# Editing an antibody against CspA

The target was cold shock-like protein CspA: MATNIVGKVKWYNSTKNFGFIEQDNGGKDVFVHKSAIEAAGLHSLKERQEVIFDIEEKQGKAYAINLRVK

The starting antibody Fv, numbered sequentially along each chain, was: VH: EVQLVESGGGLVQPGGSLRLSCAASGYTFTSYPINWVRQAPGKGLEWVGWIDTGTGSTTYAADFKRRFTFSLDTSKSTAYLQMNSLRAEDTAVYYCAKRASKNSSEGEYLDVWGQGTLVTVSS VL: DIQMTQSPSSLSASVGDRVTITCSASQDIFFFLNWYQQKPGKAPKVLIYFADSLESGVPSRFSGSGSGTDFTLTISSLQPEDFATYYCQQTFLTPWTFGQGTKVEIK

Backbone model:
Amino acid sequence: MATNIVGKVKWYNSTKNFGFIEQDNGGKDVFVHKSAIEAAGLHSLKERQEVIFDIEEKQGKAYAINLRVK
Amino acid sequence: EVQLVESGGGLVQPGGSLRLSCAASGYTFTSYPINWVRQAPGKGLEWVGWIDTGTGSTTYAADFKRRFTFSLDTSKSTAYLQMNSLRAEDTAVYYCAKRASKNSSEGEYLDVWGQGTLVTVSS
Amino acid sequence: DIQMTQSPSSLSASVGDRVTITCSASQDIFFFLNWYQQKPGKAPKVLIYFADSLESGVPSRFSGSGSGTDFTLTISSLQPEDFATYYCQQTFLTPWTFGQGTKVEIK
């Protein structure tokens, strides 16, 4: 599990409750769901917002977990 | 023009082996994963798996993990599907298909498909 | 694995008809849903990706809608070249899975 990854929100759709984070290190885009946002005590994410997170991979999808604002 | 061409299909006995080829042209082969999809006669589409052409990393649907192996020859822009221990239910047209974009955030769909190659497993 | 169920399995329609095909997922797949068209003897061709995005070169009479578990492909005015089999496909989790197909036939 990759930890303390820095990235920025590529896009987030608040109606659909998911988005993607672009990793600063050039890795693959990381899926983020509203549940990770709520677990961080946040209401939403904005395009280009800088975040720190860990990555959990499951069944071909990279998920953002332990999300926090940089 | 982006193009994928499968070859290597044919008639094979149960328990036999066959290697399919997928020759790619018109794009940067290592930038887009190659998927394998099959279709039994008169039946629907079944995803076999993919190979990340940049890293060589493979993912298989569970039914195929033990008998099918993906590989690459990047110098020839070619992906391979090695099929072993073939059974009658493996009879199908086998397609290779290119993922449309480098990033899943931009869409995970198969935009270019080959014409397919028929594998018939019969005694 | 995520099961994809299409309805109907087949339908008969006339040129000019509005055709609706549905696809249901056994769990939330968000918007990771594609629609493909396949004509006899040919490889599938993508029509719609991300549930509602139209692929370049696909006629505007095709549209997609839905999210989560329930999705719809609509052909607003059926044309002779639209007689084909249509498949939905989820790409949220591996293994990627297809619906069983919907065959659209001329009445």
């Amino acid at each position: 599990m990759a930890t303390n990854i820095v990235g920025k929100v590529k896009w987030y759709n608040s109606t659909k409750n998911f988005g993607f984070i672009e990793q600063d290190n050039g890795g693959k885009d990381v899926f983020v769901h509203k549940s990770a946002i709520e677990a961080a005590g946040l209401h939403s994410l904005k395009e280009r917002q800088e975040v720190i997170f860990d990555i959990e991979e499951k069944q071909g999808k990279a998920y953002a977990i332990n999300l926090r604002v940089k | 023009e982006v193009q994928l061409v499968e070859s290597g299909g044919g008639l094979v006995q149960p328990g036999g082996s066959l290697r399919l080829s997928c020759a790619a042209s018109g794009y940067t082969f290592t930038s887009y994963p190659i998927n394998w999809v099959r279709q039994a006669p008169g039946k629907g589409l079944e995803w076999v798996g993919w190979i990340d052409t940049g890293t060589g990393s493979t993912t298989y649907a569970a039914d195929f993990k033990r008998r099918f192996t993906f590989s690459l020859d990047t110098s020839k822009s070619t992906a391979y599907l090695q099929m072993n221990s073939l059974r009658a239910e493996d009879t199908a047209v086998y397609y290779c298909a290119k993922r449309a974009s480098k990033n899943s955030s931009e869409g995970e769909y198969l935009d270019v498909w080959g014409q397919g190659t028929l594998v018939t497993v019969s005694s | 694995d995520i099961q994809m169920t299409q309805s109907p399995s087949s339908l008969s329609a006339s040129v000019g008809d509005r055709v609706t095909i549905t696809c249901s997922a056994s769990q939330d797949i968000f918007f990771f849903l594609n629609w493909y068209q396949q004509k006899p003897g040919k490889a599938p061709k993508v029509l719609i990706y991300f549930a509602d995005s139209l692929e370049s070169g696909v006629p505007s009479r095709f549209s997609g809608s839905g999210s989560g578990t329930d999705f719809t492909l609509t052909i607003s005015s059926l044309q002779p070249e639209d007689f084909a089999t249509y498949y939905c496909q989820q790409t949220f989790l591996t293994p990627w899975t297809f619906g069983q197909g919907t065959k659209v036939e001329i009445k």

Every structure and outcome described here comes from computational prediction, not measurement.

## Round 1: light Phe32Arg

Light Phe32, in CDR-L1, packed against target Phe18, Phe20 and Phe31. For binding, Phe32Arg was predicted to be highly detrimental, and it was dropped. No reliable pose emerged; a charged side chain probably suited this aromatic patch poorly.

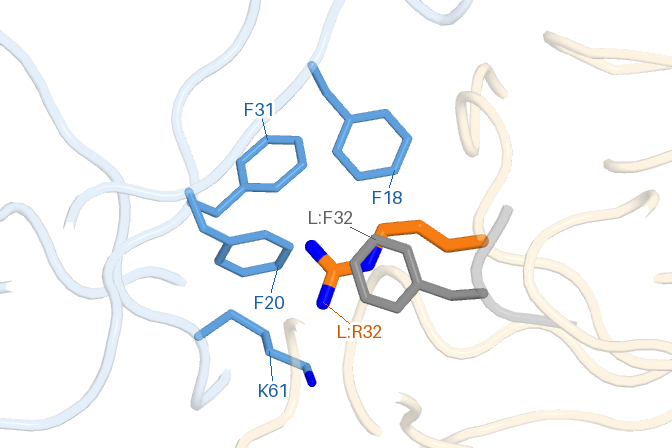
Light Phe32Arg near target Phe18, Phe20, Phe31 and Lys61, with the old side chain gray, the new one orange and the target's residues blue. Dashes in these pictures mark polar contacts in a single prediction; a bond that most other predictions lack is treated as absent in the text.

## Round 2: light Phe30Leu

Light Phe30, also in CDR-L1, touched target Phe18, Phe31 and His33. Phe30Leu was predicted to be about neutral for binding and was not adopted. Leucine retained target Phe31 and His33, apparently enough hydrophobic contact, although it missed Phe18 and light Phe92 lost target Phe31.

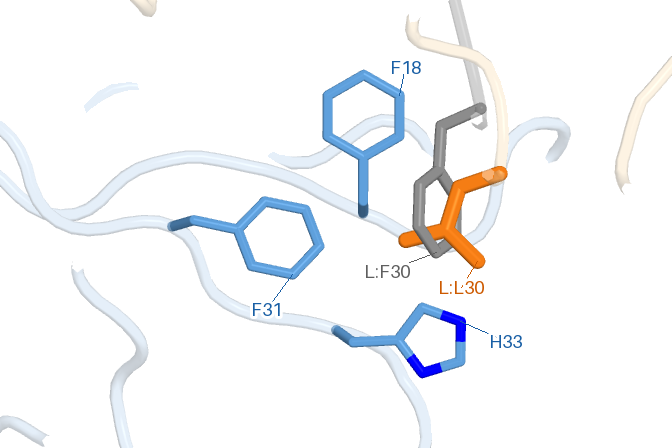
Light Phe30Leu with target Phe18, Phe31 and His33.

## Round 3: light Phe50Pro

Light Phe50, in CDR-L2, rested against target Trp11. The Phe50Pro variant was expected to lose affinity and was discarded. Proline only grazed target Lys16, presumably being too short to replace the ring-to-ring contact.

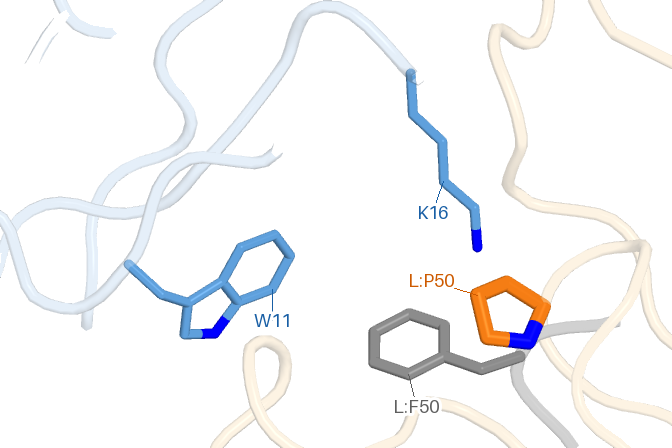
Light Phe50Pro with target Trp11 and Lys16.

## Round 4: heavy Ser105His

Heavy Ser105, in CDR-H3, hydrogen-bonded to target Lys10 and Asp29 and packed against Phe20 and Asp29. Ser105His was modelled as a worse binder than the working design and was rejected. Histidine kept only target Phe20, while heavy Asn103 lost target Asp29 and heavy Glu106 lost its salt bridge to target Lys10. The rigid ring may have disturbed the loop's fit.

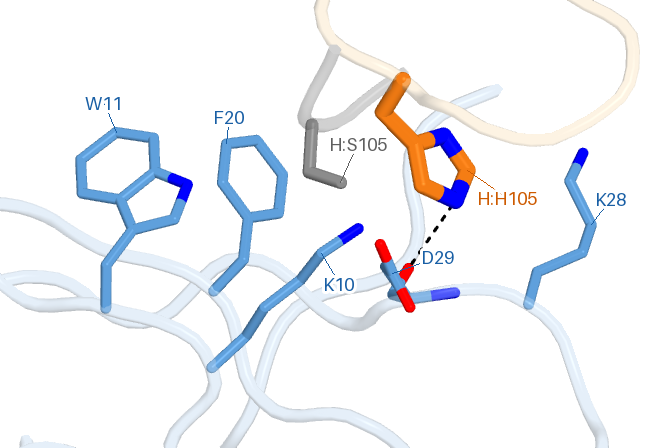
Heavy Ser105His with target Lys10, Trp11, Phe20 and Asp29.

## Round 5: light Phe31Gln and Phe92Asp

Light Phe31 touched target Lys16 and Phe18. Light Phe92, in CDR-L3, packed against target Phe31 and Lys61, its backbone hydrogen-bonding to Lys61. The pair was computed to be strongly affinity-reducing and was dropped. The complex could not be placed reliably. Replacing two rings with polar groups probably cost hydrophobic packing, though neither edit was isolated.

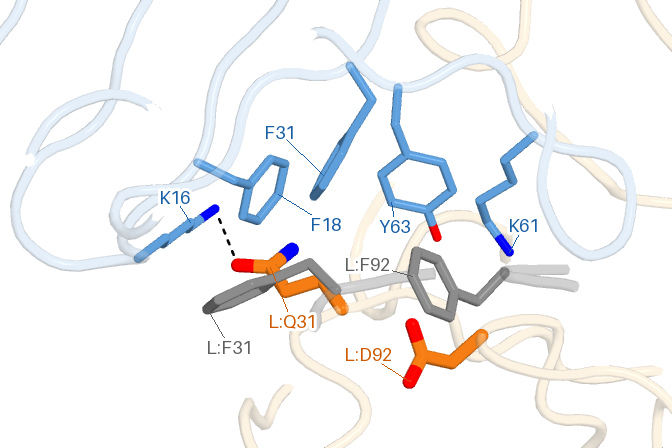
Light Phe31Gln and Phe92Asp with target Lys16, Phe18, Phe31 and Lys61.

## Round 6: light Phe92Tyr

This edit added a hydroxyl to the ring lying against target Phe31 and Lys61. What Phe92Tyr did, in the prediction, was boost binding, and it entered the working design. Tyrosine packed against target Lys61 but lost Phe31 and the backbone hydrogen bond, while light Leu93 gained target Lys58. These contacts do not clearly explain the gain.

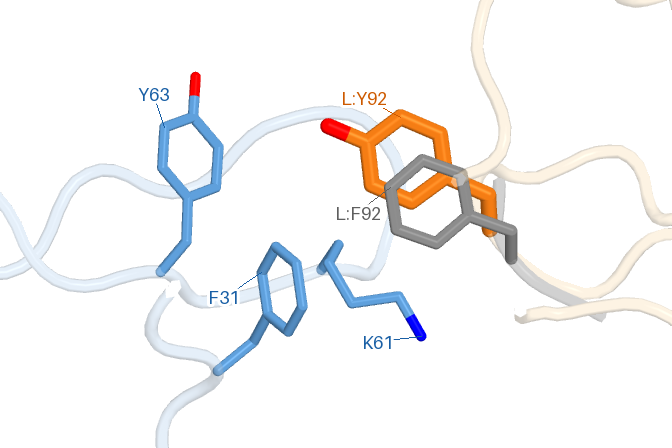
Light Phe92Tyr with target Phe31, Lys61 and Tyr63.

## Round 7: light Phe32Thr and Phe50Glu

Light Phe32 now touched target Phe20, Phe31 and Lys61. Light Phe50 touched target Phe18 and Phe20, its backbone hydrogen-bonding to Lys16. For binding, the pair was predicted to be severely detrimental and was discarded. No dependable pose was found, plausibly because two polar residues could not cover the target's aromatic surface.

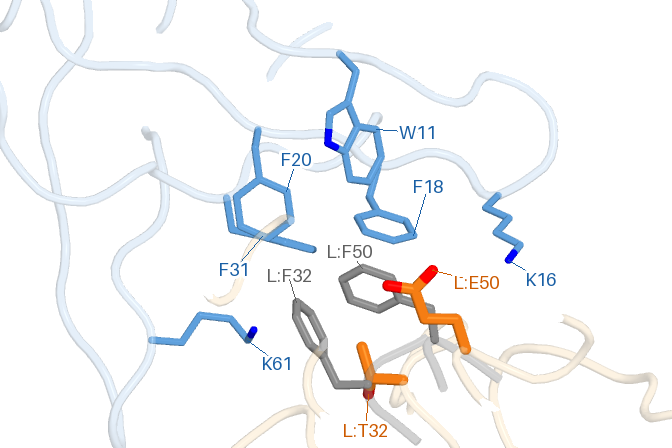
Light Phe32Thr and Phe50Glu with target Lys16, Phe18, Phe20, Phe31 and Lys61.

## Round 8: heavy Ser105Gln

Heavy Ser105 retained its earlier contacts, plus a backbone hydrogen bond to target Trp11. Ser105Gln was predicted to be favorable for binding and was carried forward. Glutamine packed against target Phe20 and Asp29 and hydrogen-bonded to Lys61 and the Asp29 backbone. The pose shifted: heavy Asn103 moved from target Asp29 to Gly27, and light Phe50 and Asp52 lost their bonds to target Lys16. Glutamine's flexible reach probably allowed a fit that histidine could not.

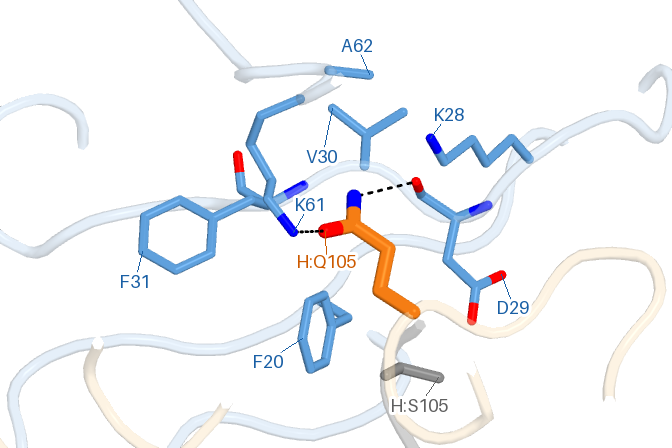
Heavy Ser105Gln with target Phe20, Asp29 and Lys61.

## Round 9: light Phe31Leu and Tyr92Phe

Light Phe31 lay against target Lys16 and Phe18. Light Tyr92 now packed against target Lys61 and hydrogen-bonded to both Lys61 and Tyr63. The variant was expected to gain affinity, and both edits were kept. Leucine preserved both contacts, while the restored phenylalanine lost target Tyr63 and regained Phe31. Better hydrophobic fit may have helped, but neither edit can be credited alone.

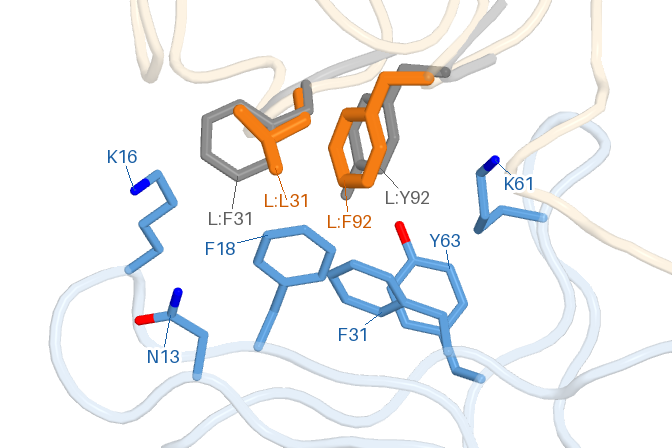
Light Phe31Leu and Tyr92Phe with target Lys16, Phe18, Phe31, Lys61 and Tyr63.

## Round 10: light Phe92Gly and Leu93Lys

Light Phe92 contacted target Phe31 and Lys61, and light Leu93 packed against target Gln59. The variant was modelled as a far worse binder than the working design and was rejected. In a different pose, glycine merely brushed target Gln59 and lysine's backbone hydrogen-bonded to it. Losing the ring may have unseated CDR-L3, though lysine could also have contributed.

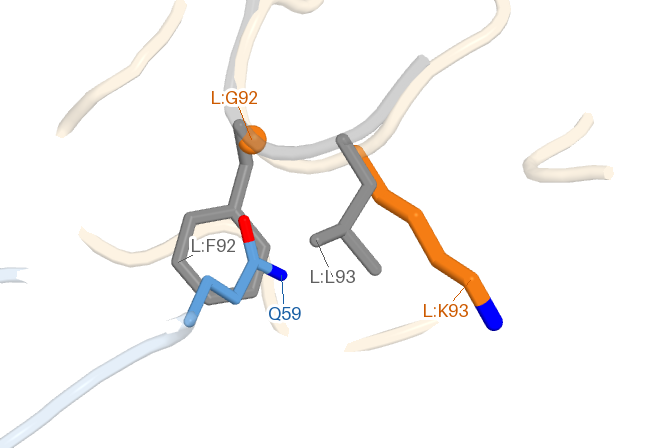
Light Phe92Gly and Leu93Lys near target Gln59, with the old binder laid onto the new pose.

## Round 11: light Thr91Ser and Phe92Tyr

Both CDR-L3 residues hydrogen-bonded to target Lys61 through their backbones, and light Phe92 packed against target Phe31 and Lys61. The pair was computed to be roughly affinity-neutral and was not adopted. Serine scarcely reached target Lys61, while tyrosine kept the ring's contacts and added a hydrogen bond to Tyr63. The loss and gain may have cancelled.

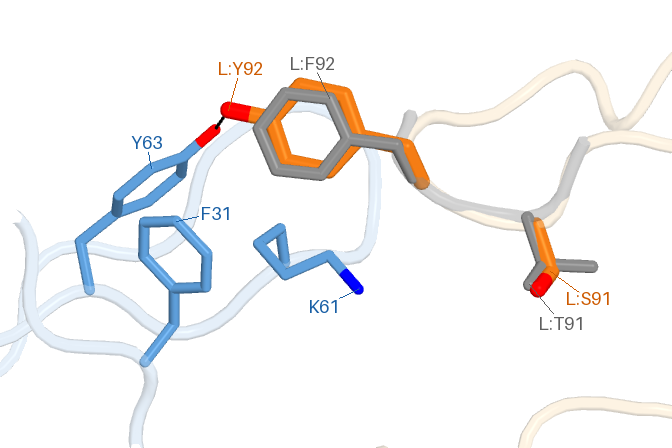
Light Thr91Ser and Phe92Tyr with target Phe31, Lys61 and Tyr63.

## Round 12: heavy Pro33Asp and Gln105Leu

Heavy Pro33, in CDR-H1, had no consistent target contact. Heavy Gln105 touched target Phe20 and hydrogen-bonded to Lys61 and the Asp29 backbone. Together, the edits boosted predicted binding and joined the working design. Aspartate formed a salt bridge with target Lys28. Leucine packed against target Phe20, Asp29, Val30 and Phe31, its backbone hydrogen-bonding to Asp29. The charge pairing, the wider hydrophobic contact or both could explain the gain.

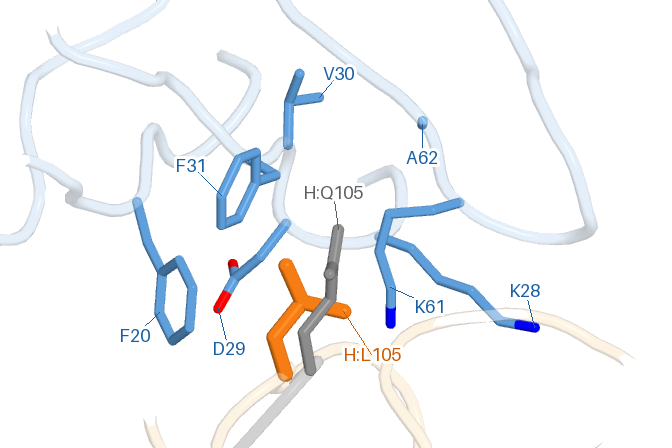
Heavy Gln105Leu with target Phe20, Asp29, Val30, Phe31 and Lys61.

## Round 13: heavy Lys102Arg

Heavy Lys102, in CDR-H3, only grazed target Lys28. For binding, Lys102Arg was predicted to be essentially neutral, so lysine stayed. Arginine made equally little contact, suggesting that this conservative swap lay at the interface's margin.

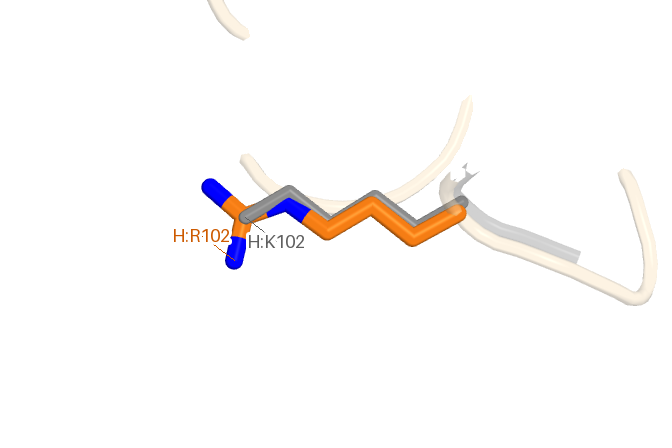
Heavy Lys102Arg, with no target residue close enough to be drawn.

## Round 14: light Phe50Val

Light Phe50 now spanned target Trp11, Phe18 and Phe20. Phe50Val was predicted to be unfavorable for binding and was dropped. Valine made no lasting contact, and light Leu31 lost target Lys16. As with proline, a small nonpolar side chain apparently lacked the reach.

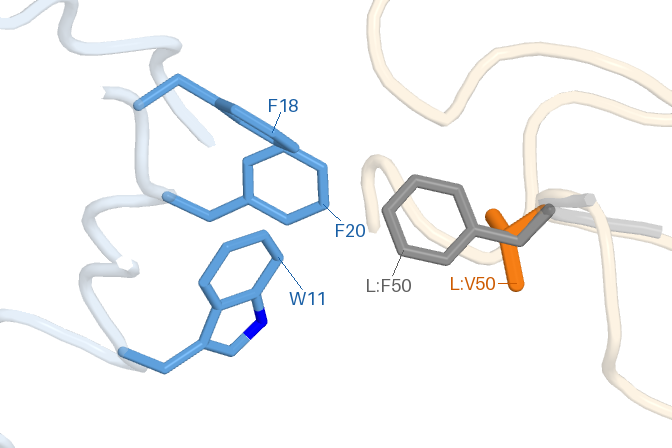
Light Phe50Val with target Trp11, Phe18 and Phe20.

## Round 15: heavy Glu106Tyr and light Thr94Leu

Heavy Glu106, in CDR-H3, formed a salt bridge with target Lys10, hydrogen-bonded to Trp11 and touched Phe20. Light Thr94, in CDR-L3, gripped target Gln59 through packing and hydrogen bonds. The variant was expected to lose much affinity and was discarded. Tyrosine kept only target Phe20. Leucine added target Gly60 but lacked threonine's side-chain bond to the Gln59 backbone. Extra bulk probably could not replace these polar interactions, though the edits were not separated.

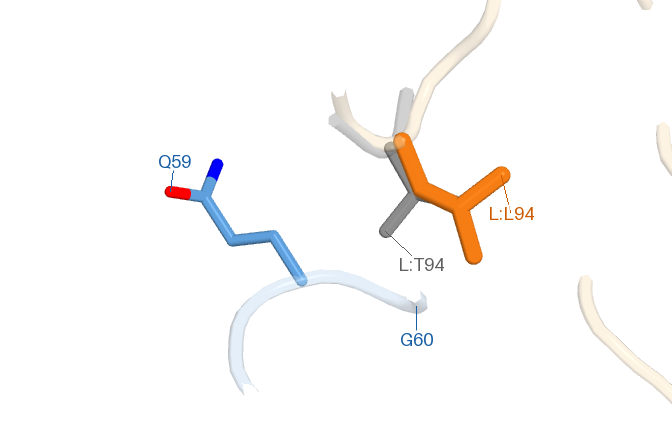
Light Thr94Leu with target Gln59 and Gly60.

## Round 16: heavy Leu105Ile and light Phe32Glu

Heavy Leu105 touched target Phe20, Asp29, Val30 and Phe31, and light Phe32 touched target Phe20, Phe31 and Lys61. The variant was modelled as a much worse binder than the working design and was rejected. Isoleucine lost target Val30 and Phe31, and glutamate exchanged its predecessor's packing for a salt bridge to target Lys61. Charge seemed a poor substitute for the ring, echoing round 1, although isoleucine may share the blame.

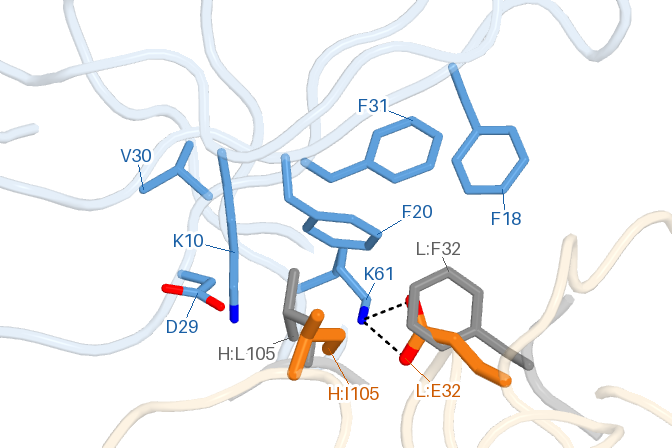
Heavy Leu105Ile and light Phe32Glu with target Phe20, Asp29, Val30, Phe31 and Lys61.

## Round 17: heavy Leu105Glu and light Thr91Gln

Heavy Leu105 lay across target Phe20, Asp29, Val30 and Phe31, and light Thr91's backbone hydrogen-bonded to target Lys61. The pair was computed to be affinity-reducing and was dropped. Glutamine kept that bond. Glutamate lost target Val30 and Phe31 and paired with Lys61, while heavy Glu108 lost its own bridge to that lysine. The variant may simply have traded one salt bridge for another while surrendering packing.

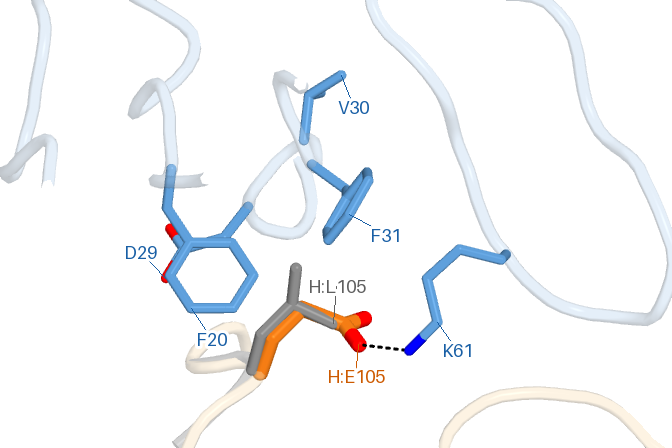
Heavy Leu105Glu with target Phe20, Asp29, Val30, Phe31 and Lys61.

## What CspA wants from a binder

The best design, from round 12, carried heavy Pro33Asp, heavy Ser105Leu and light Phe31Leu, and was predicted to bind far better than the start: VH: EVQLVESGGGLVQPGGSLRLSCAASGYTFTSYDINWVRQAPGKGLEWVGWIDTGTGSTTYAADFKRRFTFSLDTSKSTAYLQMNSLRAEDTAVYYCAKRASKNSLEGEYLDVWGQGTLVTVSS VL: DIQMTQSPSSLSASVGDRVTITCSASQDIFLFLNWYQQKPGKAPKVLIYFADSLESGVPSRFSGSGSGTDFTLTISSLQPEDFATYYCQQTFLTPWTFGQGTKVEIK

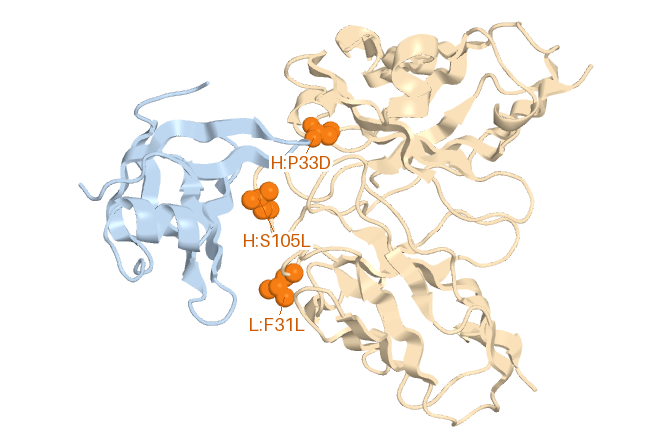
The whole final complex, with the target pale blue, the binder pale orange and side chains differing from the start as orange spheres.

The predictions favored hydrophobic cover for the target's aromatic strand residues Trp11, Phe18, Phe20 and Phe31. That meant phenylalanine at light 32 and 50, and phenylalanine or tyrosine at light 92. Leucine sufficed at light 30 and 31. At heavy 105, glutamine improved on serine, and leucine, which arrived with heavy Asp33, featured in the best design.

Around this core, the favored design paired acids with target lysines: heavy Asp33 with Lys28, heavy Glu106 with Lys10 and heavy Glu108 with Lys61. Light Thr94 hydrogen-bonded to the target loop at Gln59.

The predictions argued against shrinking or charging the rings at light 32, 50 and 92, against histidine at heavy 105, and against replacing heavy Glu106 and light Thr94 together with bulkier, less polar residues. New salt bridges that came at the expense of core packing appeared only in variants with weaker predicted binding.